# Shaping a nanobody interface on a DUF5329 protein

The starting design was a 126-residue nanobody whose three binding loops, CDR1, CDR2 and CDR3, lay against a mostly helical surface of its target, a DUF5329 family protein from a Gammaproteobacteria bacterium. All structures and changes in binding described here came from computation, not experiment.

Target sequence: MIPKLLFVLLLGISTPAYASNQLDLQIQQLLNLVSESNCSFVRNGKTHSSRESVKHINRKYAHYEKDIDSIDSFIELTATKSLFTGKQYLVHCDDQVMPSAEWMHRKVTELGRQS

Starting nanobody: EVQLVESGGGLVQPGGSLRLSCAASGRASRKSSMAWFRQAPGQEREFVAGISYFDGNTLYADSVRGRFTNSRDNSKNTLYLQMNSLRAEDTAVYYCAAILIALSSNLFDEDLVDYWGQGTLVTVSS

Modelled complex:
């Protein structure tokens, strides 16, 4: 009964569509840029890859999710500084070093120009 | 933080069916993309099926397409995997995975999974 098994495959269609808000999409776009960068991310004196940084940002997002209502608050609460030590996060790209928050705000501006 | 609890694994004959469940809880768990991975003995963990938080679309590994159905009940915050027409090569530990902000370029990258369940064993044996 192959045709009836193919109708069972339509259960993925019966799953409610997940509508994300514009903030969640904007955050996803920003994290795509972090992941695709050839940059290093420095937290509390330790250097992390871009992919490790995506995971760290996601864990902080989970912790602060109810306090995040804009891309600015997302960057502030997940990627600006250690709330425990107060040390600012840094991004190292090629020969440039800048605050992580500054780097991310530049990427948000770039995304706004492309969309 | 996010906790994932799998259930429904067991022993089944080839051609049989099983339904796995993954109950999710914790802060931000409802905004996660969720997936099933599996690991057979001596093999790397591999993607099986996933549902994107961002558009609700379901993605399947080629090896399970047409046999497995992935679904999510948002009211119960639970992910399901209906496994039909099971084969010996489906024998594995099945893991539930949550990715809080899944990347659009690689929705279910194993290295970017934020939370894993403990796994549930599925054995398909004649």
């Amino acid at each position: 009964m192959i045709p009836k098994l193919l109708f069972v495959l339509l259960l993925g269609i019966s799953t409610p569509a997940y509508a994300s808000n514009q903030l969640d999409l904007q955050i996803q776009q920003l994290l795509n840029l972090v992941s695709e960068s050839n940059c290093s991310f420095v937290r509390n004196g330790k250097t992390h890859s871009s992919r490790e940084s995506v995971k760290h940002i996601n864990r902080k997002y989970a912790h602060y999710e109810k306090d995040i209502d804009s891309i600015d608050s997302f960057i502030e609460l997940t990627a600006t500084k250690s709330l425990f030590t107060g040390k600012q996060y840094l991004v190292h790209c090629d020969d440039q070093v800048m605050p992580s928050a500054e780097w991310m705000h530049r990427k948000v501006t770039e995304l706004g120009r492309q969309s | 933080e996010v906790q994932l609890v799998e259930s429904g694994g067991g022993l089944v004959q080839p051609g049989g069916s099983l339904r796995l469940s993954c109950a999710a809880s914790g802060r931000a768990s409802r905004k996660s993309s969720m997936a099933w991975f599996r690991q057979a003995p001596g093999q790397e963990r591999e993607f099986v099926a996933g549902i994107s938080y961002f558009d609700g679309n379901t993605l399947y590994a080629d090896s399970v397409r047409g046999r497995f159905t992935n679904s999510r009940d948002n009211s119960k915050n639970t992910l399901y995997l209906q496994m039909n027409s099971l084969r010996a090569e489906d024998t594995a530990v099945y893991y539930c995975a949550a990715i809080l902000i899944a990347l659009s370029s690689n929705l279910f990258d194993e290295d970017l999974v934020d939370y894993w369940g403990q796994g549930t064993l599925v054995t398909v044996s004649s």

Residues are numbered sequentially along each chain, not by an antibody scheme. CDR1 and CDR2 met the target around D24, while CDR3 covered its Q28, L31 and N32 and reached across to R51, K55 and N58. Each round made one nanobody mutation in the baseline, the best design up to that point.

## CDR2 and the edge of CDR3

Round 1 tested F54W. The phenylalanine rested against target D24 and Q28, and its backbone hydrogen-bonded to S20. Predicted binding was essentially unchanged, so the baseline stayed. Tryptophan kept both packing contacts, although the S20 bond and a contact between nanobody I101 and target F74 disappeared. The site seemed to accept a larger ring without rewarding it.

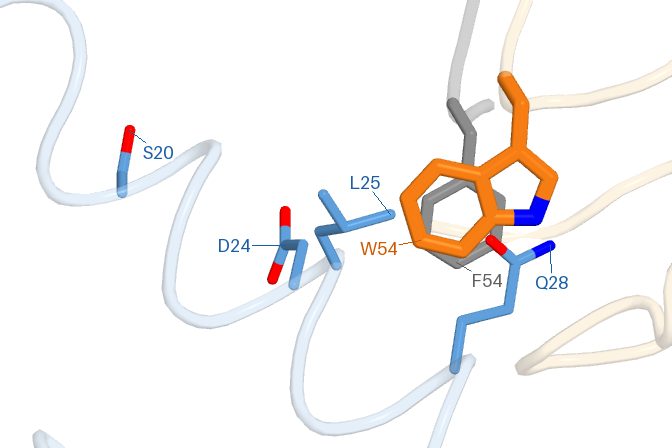
F54W near target S20, D24, L25 and Q28, with the old side chain gray, the new one orange and target residues blue. These views use one predicted model apiece and draw its polar contacts as dashes; only those that persist from model to model count as bonds in the text.

Round 2 added a hydroxyl to the same ring with F54Y. Predicted binding was weaker, and the variant could not be placed reliably. Since tryptophan had fitted, the polar tip was a likelier problem than bulk alone.

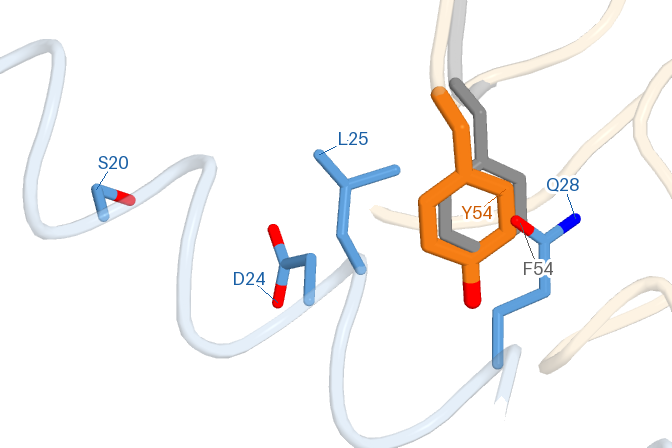
F54Y beside target S20, D24, L25 and Q28.

In round 3, Y115K replaced a CDR3 tyrosine that only grazed target R59 and A62. This was expected to reduce affinity. No dependable pose emerged, but a positive charge near R59 may have been unfavorable.

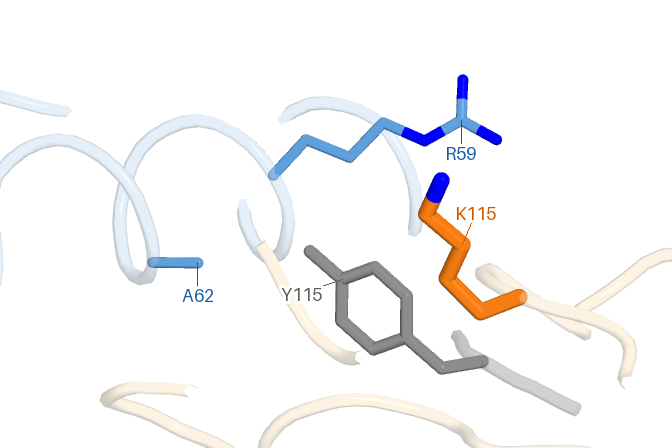
Y115K with target R59 and A62.

Round 4 made Y53N, removing a CDR2 tyrosine that both lay against target D24 and hydrogen-bonded to it. Predicted binding was much weaker, with an uncertain pose. Asparagine can donate hydrogen bonds too, but it probably lacked the ring's reach and surface.

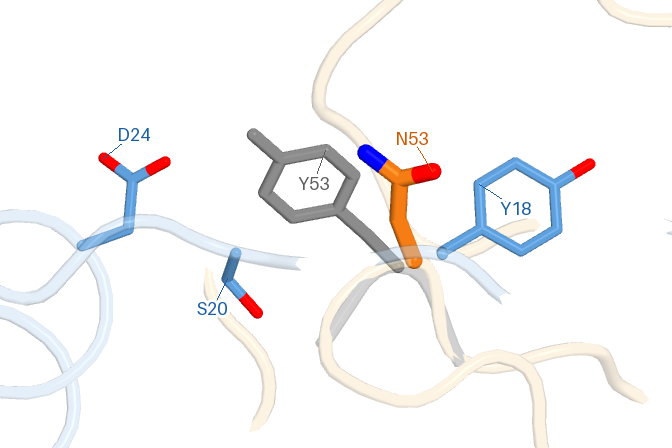
Y53N laid onto the baseline pose, near target Y18, S20 and D24.

## Around target Q28, L31 and R51

Round 5 introduced L103Y, where the leucine contacted target L31 and N32. The mutation was expected to reduce affinity and left the binding geometry unresolved. A long, rigid phenol may have fitted this helical surface less well than a compact aliphatic group.

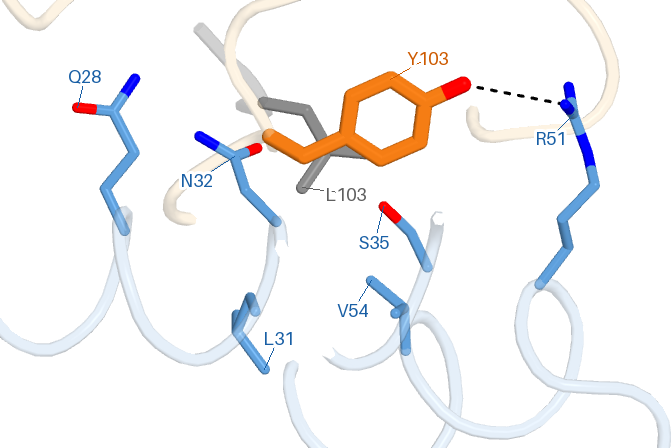
L103Y among target Q28, L31, N32, S35, R51 and V54.

Round 6 tried I101H. The isoleucine nestled among target I27, Q28, L31, N58, Y61 and F74. Predicted binding became far weaker, and no trustworthy pose was found. A polar imidazole was plausibly a poor occupant for this largely hydrophobic pocket.

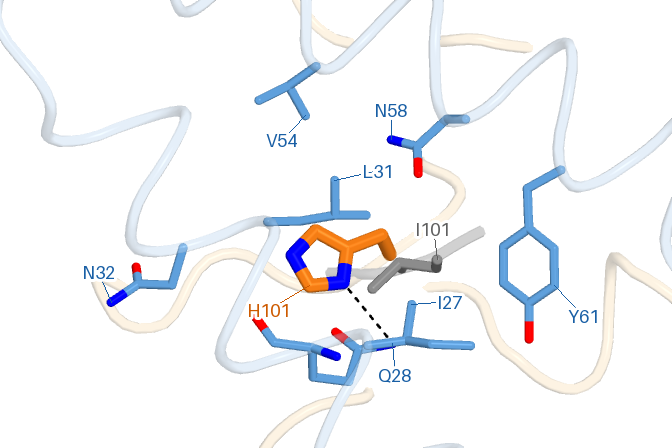
I101H surrounded by target I27, Q28, L31, N32, V54, N58 and Y61.

Next door, round 7 made A102K at an alanine whose backbone hydrogen-bonded to target Q28. Predicted binding weakened, and the placement was unreliable. Lysine has the same backbone groups, so its long, charged side chain may have hindered the loop's close approach.

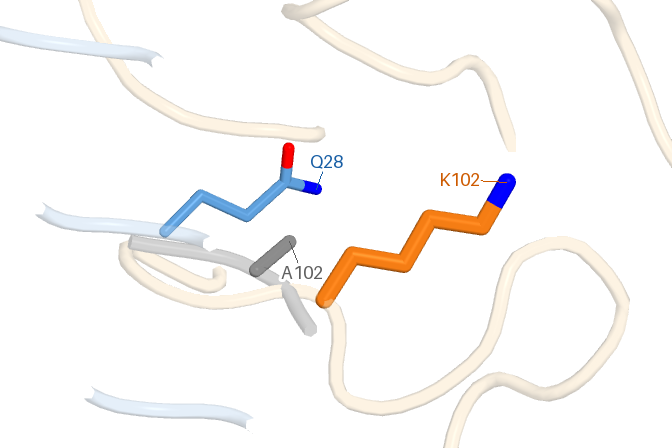
A102K next to target Q28.

## Ring, chain and charge at CDR2, CDR3 and CDR1

Round 8 tested F54S, taking away the ring that covered target D24 and Q28. This was expected to reduce affinity greatly. The pose was uncertain, but serine offers little packing surface, which suggested that the ring mattered.

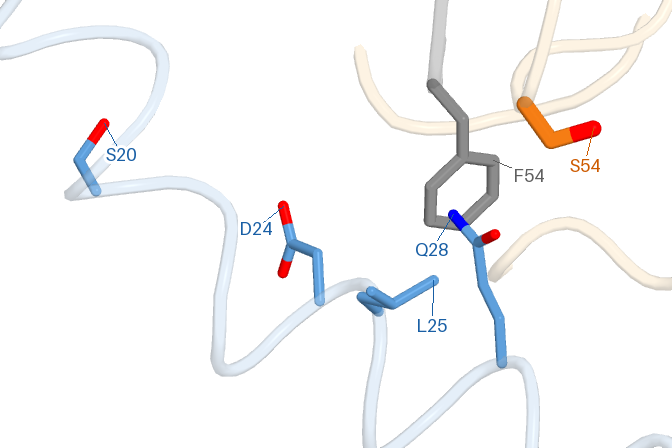
F54S near target S20, D24, L25 and Q28.

In round 9, L112E put an acid in place of a CDR3 leucine lying against target R51. Predicted binding was weaker, with no clear pose. Although glutamate could in principle pair with arginine, the leucine's nonpolar contact was apparently worth more. None of the mutations so far had been kept.

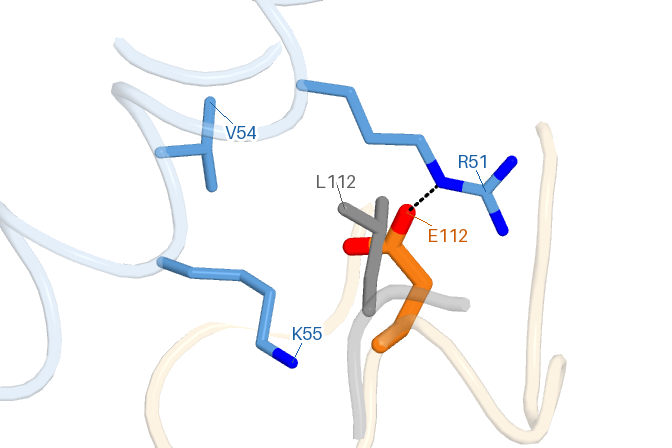
L112E beside target R51, V54 and K55.

Round 10 made K31R in CDR1, where the lysine formed salt bridges with target D24 and E65. Predicted binding was much stronger, and this design became the baseline. Arginine retained both bridges and also packed on target Y61. Its broad, flat guanidinium group probably suited a site combining acids with an aromatic ring.

Other contacts moved too. Nanobody R27 reached target E65, and I101 gained contact with D24 and a backbone hydrogen bond to N58. The nanobody-to-target contacts I101–F74 and L103–N32 were lost, as was the D114–N58 hydrogen bond.

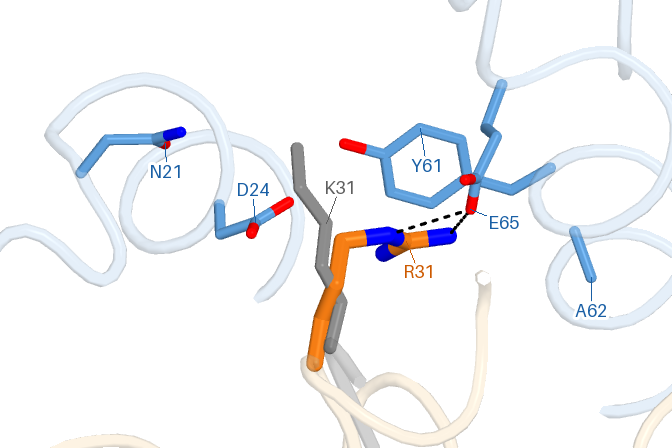
K31R with target N21, D24, Y61, A62 and E65.

## The CDR2 tip and the far end of CDR3

Round 11 made F54L in the K31R baseline, where the phenylalanine touched target D24, L25 and Q28. Predicted binding was far weaker. Leucine reached only Q28. Elsewhere, nanobody R27 lost a salt bridge to target E65 and L112 lost contact with K55, while V113 gained a backbone hydrogen bond to K55. Hydrophobicity alone seemed insufficient at position 54 without the breadth of a ring.

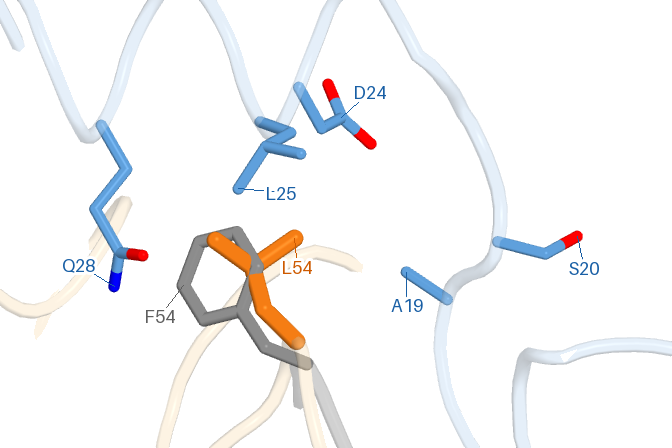
F54L near target A19, S20, D24, L25 and Q28.

Round 12 tested D55T at a CDR2 aspartate that just brushed target Y18. It was expected to reduce affinity. Threonine made the same marginal contact, and nanobody V113 gained a backbone hydrogen bond to target K55. These contacts did not explain the result.

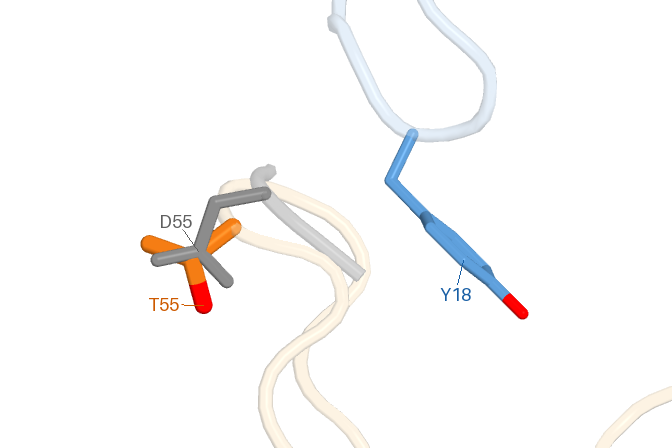
D55T next to target Y18.

Round 13 introduced D114Q in CDR3, where the aspartate's backbone now hydrogen-bonded to target R59. Predicted binding weakened. Glutamine bonded to the backbone of target N58 and touched A62, and the pose shifted. Nanobody L100 traded target N58 for Y61 and L103 gained V54, while A28 left A62 and I101 left D24. The longer side chain may have been accommodated only at a cost to the overall fit.

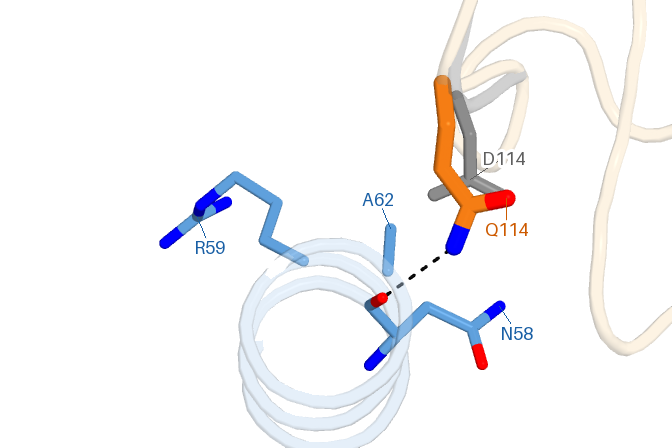
D114Q near target N58, R59 and A62, with the baseline nanobody laid onto the new pose.

In round 14, D55M replaced the aspartate at the fringe of target Y18 with a flexible, nonpolar chain. A large reduction in affinity was predicted, and the pose was indeterminate. With threonine also disfavored, aspartate may have contributed through its charge or by shaping the CDR2 turn.

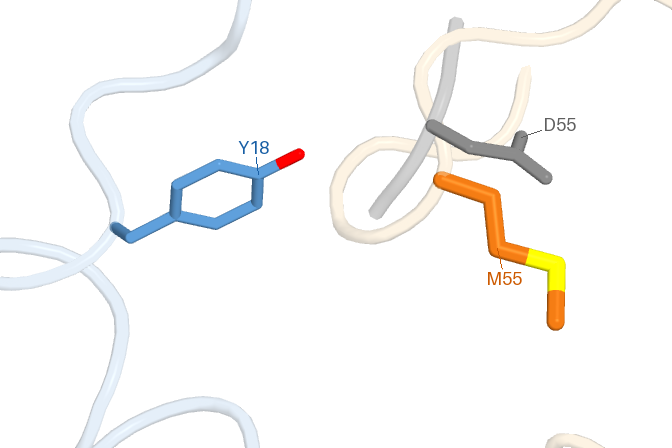
D55M next to target Y18.

Round 15 tried L112F, enlarging a leucine that now lay against target R51 and K55. Predicted binding was weaker. Phenylalanine kept R51 but exchanged K55 for V54, and nanobody L103 lost contact with target S35. Together with the glutamate result, this suggested a preference for a nonpolar side chain of moderate size.

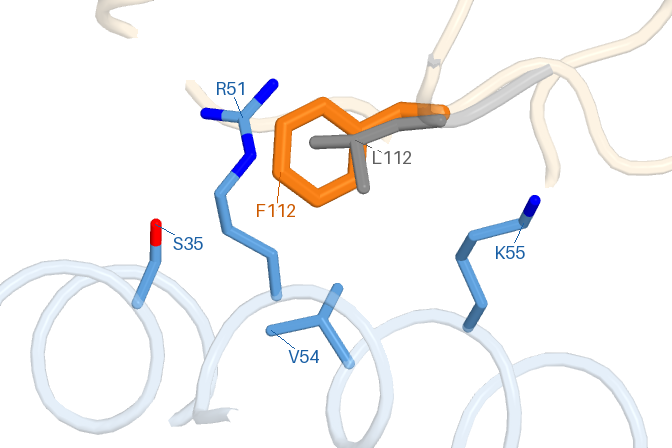
L112F with target S35, R51, V54 and K55.

Round 16 made D114N, converting the aspartate whose backbone bonded to target R59 into its amide. This was expected to enhance affinity, and it became the baseline. Asparagine hydrogen-bonded to target N58 and packed on A62. Nanobody R27 gained a salt bridge to target D24 and both packed on and hydrogen-bonded to Y61. Meanwhile, R31 gave up its bridge to target E65, A28 left A62 and L100 left N58. Because glutamine had been disfavored, removing the charge could not be the whole explanation, and the shorter amide probably fitted better.

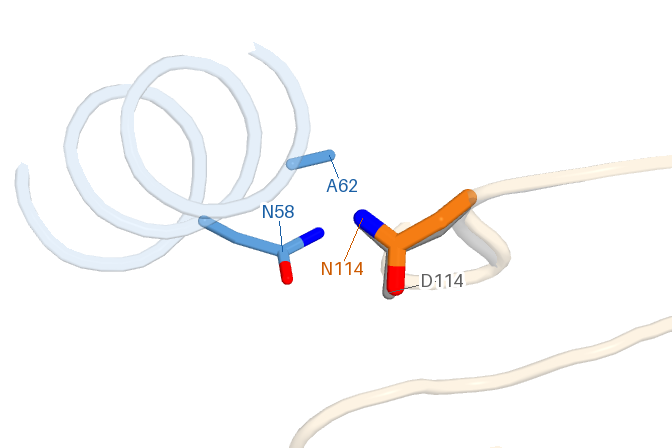
D114N near target N58 and A62, with the previous baseline laid onto the new pose.

## What the target asks of a binder

The best design carried K31R and D114N. Its predicted binding was much stronger than that of the starting nanobody, and its interface was modelled with confidence.

Final nanobody: EVQLVESGGGLVQPGGSLRLSCAASGRASRRSSMAWFRQAPGQEREFVAGISYFDGNTLYADSVRGRFTNSRDNSKNTLYLQMNSLRAEDTAVYYCAAILIALSSNLFDEDLVNYWGQGTLVTVSS

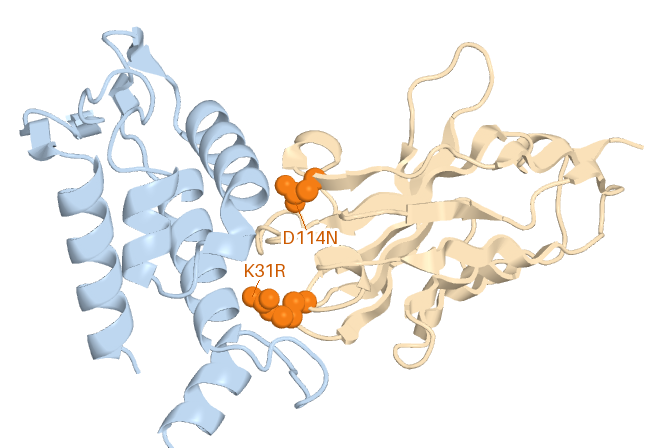
The final complex, with the target pale blue, the nanobody pale orange and the mutated side chains as orange spheres.

The predictions favored a hydrophobic center, with nanobody I101 against target I27, L31 and Y61, and L103 against L31, S35 and V54. Between them, a small A102 bonded through its backbone to target Q28. Histidine at 101, lysine at 102 and tyrosine at 103 were all disfavored.

Around target D24, the models favored arginine at nanobody position 31, tyrosine at 53 and phenylalanine or tryptophan at 54, where leucine, serine and tyrosine fell short. On the opposite side, they preferred leucine at 112 to an acid or a ring, and asparagine at 114, facing target N58, to aspartate or glutamine. Nanobody R27, S104, D109 and D111 supplied further polar contacts but were never varied.

Finally, the predictions argued against treating lightly contacting residues as free to change: replacing nanobody D55 or Y115 was expected to reduce affinity in every case tried.